Interviewer: Which surface does this nanobody cover on its target, a bacterial thiol-disulfide oxidoreductase?

The target sequence is: MSLPDKPLLVYDGDCGFCRVWIARWRRTTGDRVEYAPYQEAAARFPEMPIERFRGAVQLVEPDGRWSAGAEAVFRSLAHAPGRGWGLWLYLRLPGFAPVSEWCYRRVARHRSALERITRWIGW

The starting nanobody is: QVQLVESGGGLVQAGGSLRLSCAASGRTISDYNIGWFRQAPGKEREIVGAINLNFDSIYYADSVRGRVTISRDYAQNTVYLQMNSLKPEDTAVYYCAAERASPTSFSLAAAGYDYWGQGTQVTVSS

This is the structural model for those sequences.
Amino acid sequence: MSLPDKPLLVYDGDCGFCRVWIARWRRTTGDRVEYAPYQEAAARFPEMPIERFRGAVQLVEPDGRWSAGAEAVFRSLAHAPGRGWGLWLYLRLPGFAPVSEWCYRRVARHRSALERITRWIGW
Amino acid sequence: QVQLVESGGGLVQAGGSLRLSCAASGRTISDYNIGWFRQAPGKEREIVGAINLNFDSIYYADSVRGRVTISRDYAQNTVYLQMNSLKPEDTAVYYCAAERASPTSFSLAAAGYDYWGQGTQVTVSS
């Protein structure tokens, strides 16, 4: 596979909850991070099982770093000015990373319910 | 300060199998992502596969996918690379490399790894 020219976050394009969060993150990072649904981008990464993309967002960086889940979110946001604090906490604060990944998995598991709540509150 | 020693290389006929070992000392392998790289004469070092033990994720390069398996033995503090259906194109010096583990990430590039073994030669004759 070929590495992207800039950070590429791959998400589930059929997930309404995911699209809401991708829009928010895209506003924060601007052109510093590319966002693509796995339905379009998975062919670029034949080495990765499609199930990986369904279970969590994946980030591939130009230097070859591949990350997933909450780590991928914090790493993608760290490309925006002033937004590195989340990644710093993730890498340095004991317990932050396992809690963040646990929370991420719970959110991912309950996406349909969370999508409904998000629409009701206007988020 | 992890030290890595590769072993298990040698001469094998095309279609044969080899199992390479990467024995770690100084630290437990559970603290590290382990990558397998190879370098053929006149070529750049390329990834063969990598494992992130915390996320239980394994990557295999497209050139070897379906023919190699990465496994580990925590009691022996060792990571293995099982190579099957070997081709002459697989002839190279094989290296294991380590970087400090993170919960989900690993590097696909050699530059991301801080600790390297000395390498073991694999030669596949036709």

Designer: It covers a strand and the neighboring loops and helices. CDR3 lies along target Gly64 to Ala68 and reaches helical Glu71, while CDR2 and the framework meet the loop holding target Glu47 and Met48. Numbering is sequential along each chain, not an antibody scheme. Nothing here is measured; all structures and outcomes are computed predictions.

Interviewer: Would a candidate changing binder Ser57 to Thr and Glu99 to Ile be preferred over the start?

Designer: No, the start is predicted to bind far better and remains the parent, the design we build on. Thr57, like serine, only grazes target Arg52. Ile99 cannot keep glutamate's salt bridge to target Arg65, the likelier cost, though the replacements aren't separated.

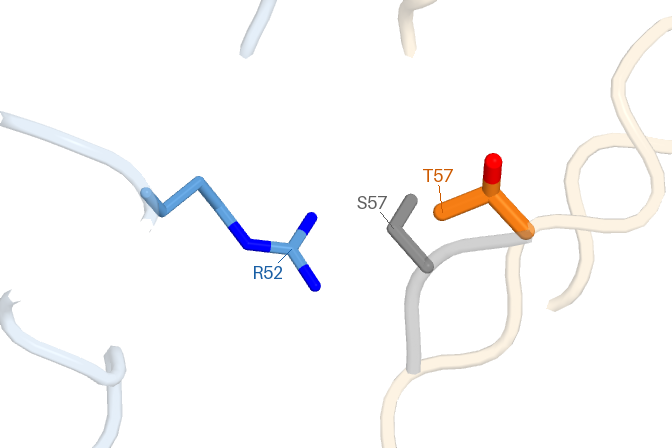
Ser57 to Thr beside target Arg52, with the old side chain gray, the new one orange and target residues blue. Dashes in these pictures mark polar contacts in a single prediction; the text follows the consensus of the predictions, so the two can differ.

Interviewer: What happens to affinity with Pro103 to His, Thr104 to Ile and Phe106 to Trp in CDR3?

Designer: Predicted affinity falls sharply. In the parent, Pro103 rests on target Tyr90, Thr104 hydrogen-bonds to target Ala68 and Glu71, and Phe106 lies against target Trp66. The candidate has no reliable placement, so crowding and the missing hydroxyl are only possible causes.

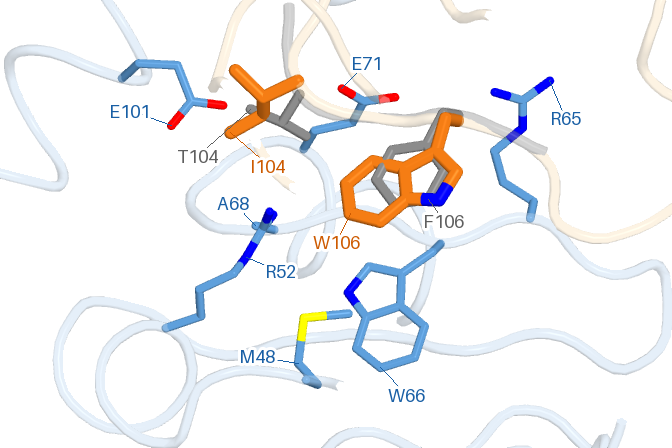
Thr104 to Ile and Phe106 to Trp, with target Trp66, Ala68 and Glu71.

Interviewer: Would Glu99 to Ile with Thr104 to Ser make a stronger or weaker binder?

Designer: Much weaker, by prediction, with no dependable bound arrangement. Serine keeps a hydroxyl but lacks threonine's methyl, which may help it pack against the target. Removing the charge facing target Arg65 is again a suspect.

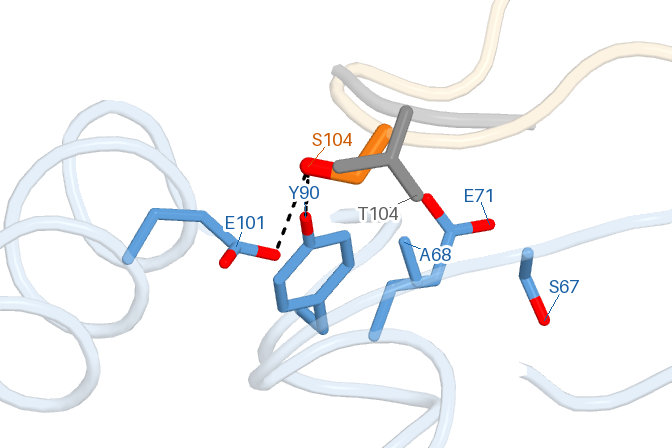
Thr104 to Ser among target Ala68, Glu71 and Glu101.

Interviewer: Would Ser57 to Tyr in CDR2 be preferred?

Designer: Yes, it is predicted to bind better and becomes the parent. Serine hardly reaches target Arg52, whereas tyrosine packs against both Arg52 and Ala68. The larger side chain probably covers surface that serine leaves open.

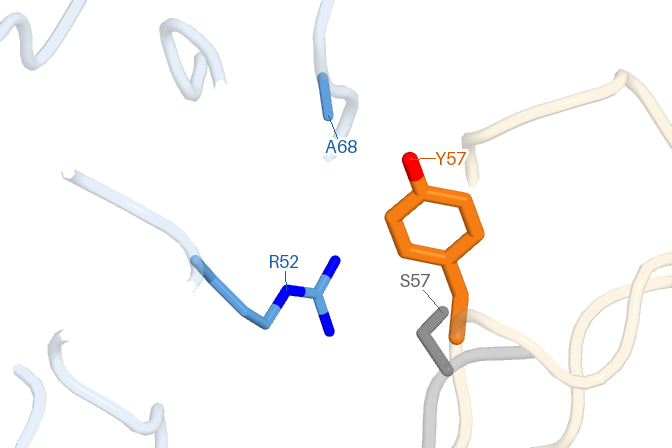
Ser57 to Tyr beside target Arg52 and Ala68.

Interviewer: What does Leu53 to Pro, also in CDR2, do to affinity?

Designer: Predicted affinity holds steady, so the parent stays. Neither residue makes lasting contact with the target. Binder Tyr57 gains contacts with target Glu47 and Pro49 while binder Tyr59 leaves target Met48, apparently to little net effect.

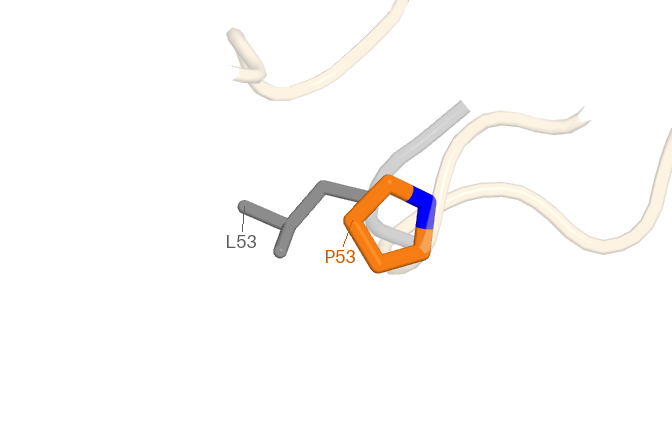
Leu53 to Pro, with no target residue near enough to draw.

Interviewer: Is the binder stronger or weaker with Tyr57 to His and Tyr59 to Met?

Designer: Weaker, as modelled. His57 keeps target Arg52 but trades Ala68 for Met48. Met59 retains target Met1 and Glu47 but loses Met48, as does binder Phe106. Poorer packing around that methionine may explain the decline.

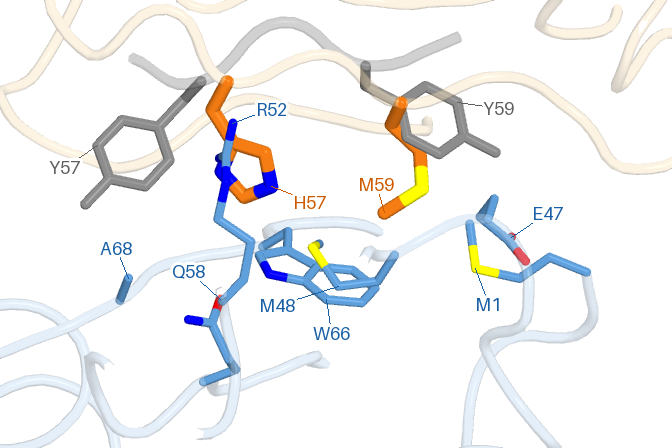
Tyr57 to His and Tyr59 to Met, with target Met1, Glu47, Met48 and Arg52.

Interviewer: Would you prefer a binder with Tyr59 to Phe, Ser102 to Gly and Ser105 to Thr?

Designer: No, the parent is expected to bind far better. Phe59 keeps only target Glu47, and Gly102 gives up serine's hydrogen bond to target Glu71. Thr105 still bonds to Glu71 but no longer to target Arg65. Both packing and polar losses could contribute.

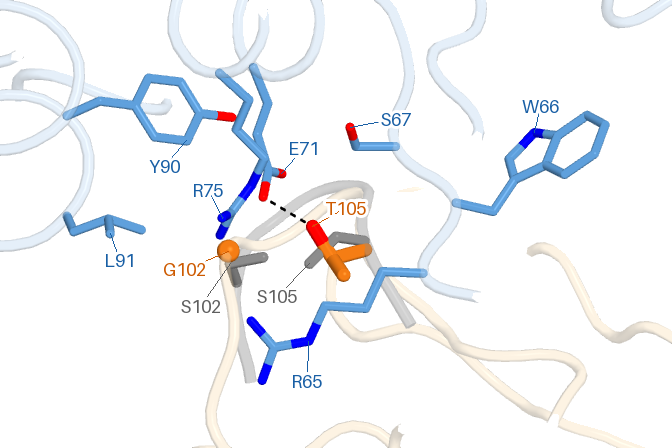
Ser102 to Gly and Ser105 to Thr near target Arg65, Ser67 and Glu71.

Interviewer: How does affinity respond to binder Leu53 to Pro, Tyr59 to Thr and Ser105 to Asn?

Designer: Computed affinity rises, and all three enter the parent. Asn105 keeps serine's hydrogen-bond partners, target Arg65 and Glu71, and now packs against both as well as Ser67. An amide can donate and accept hydrogen bonds, which may suit these opposite charges. Pro53 remains off the interface and Thr59 gives up most of tyrosine's packing, but no replacement can be credited alone.

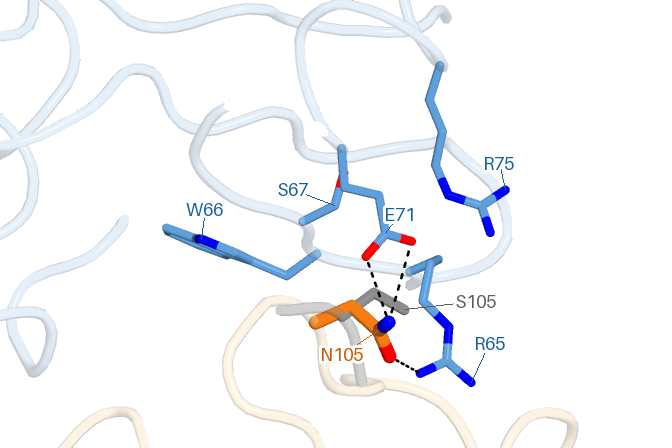
Ser105 to Asn with target Arg65, Ser67 and Glu71.

Interviewer: Stronger or weaker with Phe106 to Trp, Ser107 to Pro and Gly112 to Tyr in CDR3?

Designer: Far weaker in the prediction, with no trustworthy pose. The parent's Phe106 sits against target Met48 and Trp66, while Ser107 and Gly112 skim target Arg65. Larger rings or a stiffened backbone might keep the loop from following the strand.

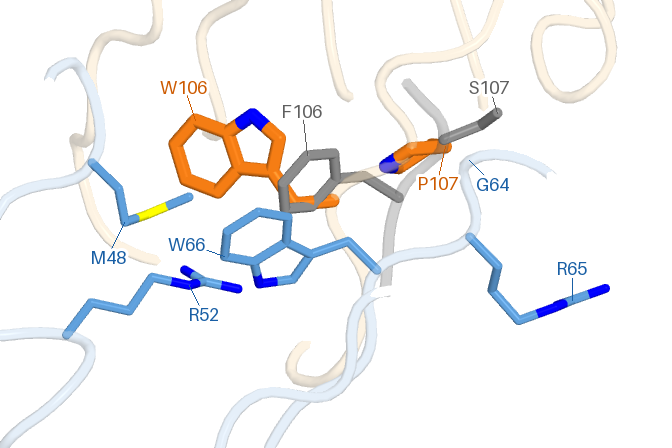
Phe106 to Trp and Ser107 to Pro near target Met48, Arg65 and Trp66.

Interviewer: Would binder Tyr57 to Ser, Thr59 to Tyr and Asn105 to Thr be preferred?

Designer: No, predicted binding strongly favors the parent. The candidate removes the ring lying on target Glu47 and Met48, and the amide linking target Arg65 and Glu71. Either could matter, but its placement is too uncertain to show new contacts.

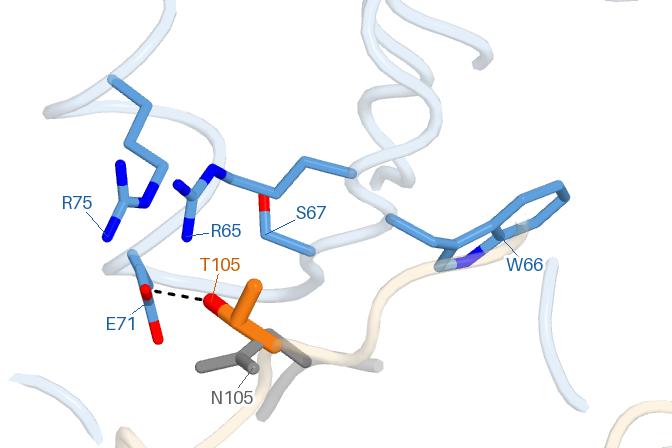
Asn105 to Thr with target Arg65, Ser67 and Glu71.

Interviewer: What happens to affinity with binder Phe55 to Pro, Tyr57 to Phe and Phe106 to Tyr?

Designer: It is predicted to drop steeply, and no clear pose emerges. Proline removes the ring that meets target Arg52 and Ala68, while positions 57 and 106, both against target Met48 in the parent, respectively lose and gain a hydroxyl. Their effects can't be separated.

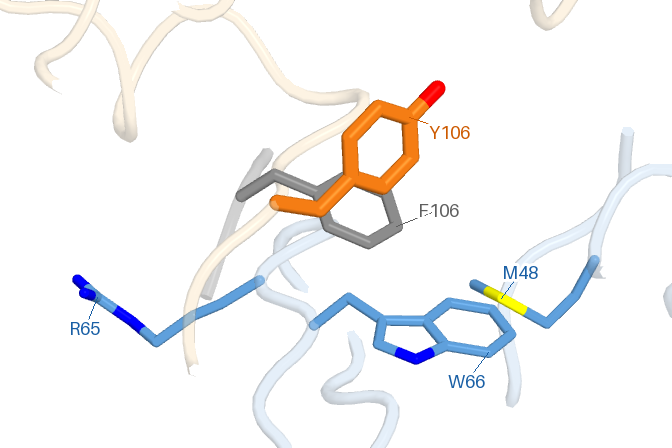
Phe106 to Tyr beside target Met48, Arg65 and Trp66.

Interviewer: Would Thr28 to Ser, Tyr57 to Leu and Thr59 to Tyr strengthen or weaken the binder?

Designer: They weaken it greatly, as computed. Position 28, in CDR1, has no stable target contact either way. Leu57 meets target Arg52 instead of Glu47 and Met48, which Tyr59 now covers. The binder's own Arg65 loses its salt bridge to target Glu47, a possible cost despite Tyr59's new hydrogen bond there.

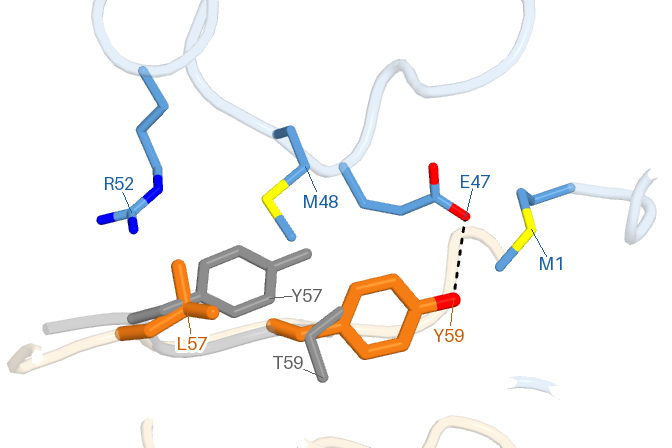
Thr59 to Tyr and Tyr57 to Leu near target Glu47, Met48 and Arg52, with the old binder laid onto the new pose.

Interviewer: Would a binder with Phe55 to Gln, Thr104 to Arg and Ala109 to Ser be preferred?

Designer: No, the parent's modelled binding is far better. Arg104 gains a salt bridge to target Glu101, and position 109 stays marginal. But the pose shifts, Gln55 loses phenylalanine's contacts with target Arg52 and Ala68, and binder Tyr57 leaves target Glu47 and Met48. The new charge pair seems unable to compensate.

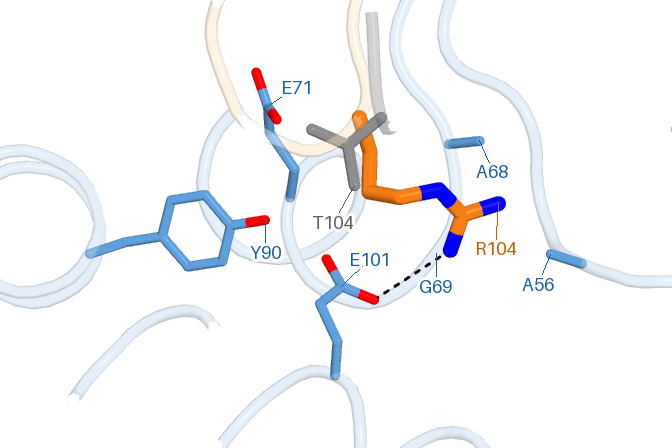
Thr104 to Arg among target Ala68, Glu71 and Glu101.

Interviewer: What do Tyr57 to Leu and Ile58 to Asn in CDR2 do to affinity?

Designer: Predicted affinity rises, making this the parent. Leu57 keeps tyrosine's packing against target Glu47 and Met48, and position 58 still only brushes Glu47. The backbone of binder Tyr60 gains hydrogen bonds to target Met1 and Glu47, so together the replacements may let this segment settle closer.

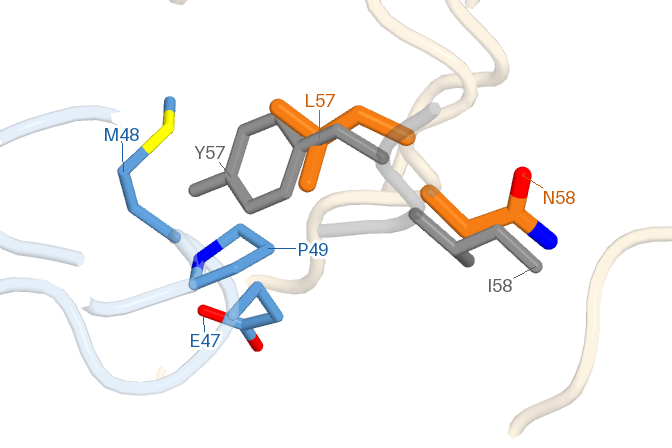
Tyr57 to Leu and Ile58 to Asn beside target Glu47, Met48 and Pro49.

Interviewer: Is the binder stronger or weaker with Phe106 to Pro?

Designer: Much weaker by prediction, without a reliable placement. Phe106 packs against target Met48 and Trp66 and pairs its backbone with Trp66's. Proline has neither an aromatic ring nor a backbone amide hydrogen, so it plausibly disrupts both roles.

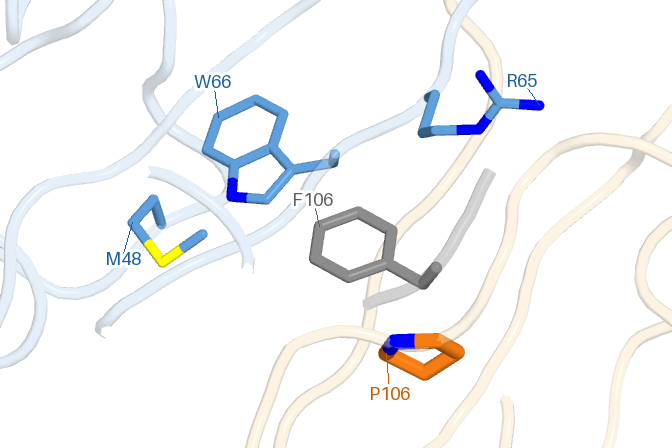
Phe106 to Pro beside target Met48, Arg65 and Trp66.

Interviewer: Which design comes out best overall?

Designer: The one carrying Leu53 to Pro, Ser57 to Leu, Ile58 to Asn, Tyr59 to Thr and Ser105 to Asn. It is predicted to bind far better than the start, with a confidently modelled interface.

Its sequence is: QVQLVESGGGLVQAGGSLRLSCAASGRTISDYNIGWFRQAPGKEREIVGAINPNFDLNTYADSVRGRVTISRDYAQNTVYLQMNSLKPEDTAVYYCAAERASPTNFSLAAAGYDYWGQGTQVTVSS

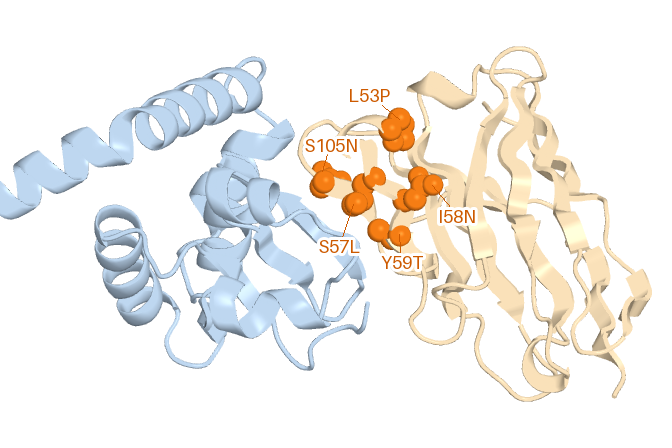
The whole final complex, with the target pale blue, the binder pale orange and side chains that differ from the start as orange spheres.

Interviewer: What does this target want from a binder?

Designer: The predictions favor a CDR3 whose backbone follows the target strand, pairing binder Thr104, Phe106 and Leu108 with target Ala68, Trp66 and Gly64. They favor an acid at 99 facing target Arg65, threonine at 104 bonding to target Glu71, and asparagine at 105 bridging those target charges. Phenylalanine at 106 and leucine at 108 supply hydrophobic packing.

In CDR2, they favor Phe55 against target Arg52 and Ala68, and a sizeable packing residue at 57, with leucine faring well alongside Asn58 and Thr59. Binder framework residues Tyr60, Asp62 and Arg65 add polar contacts around target Met1 and Glu47.

They argue most directly against proline at binder position 106. Larger rings there, isoleucine at 99, replacements at 104 and threonine at 105 also look worth avoiding, though each appears only alongside other changes.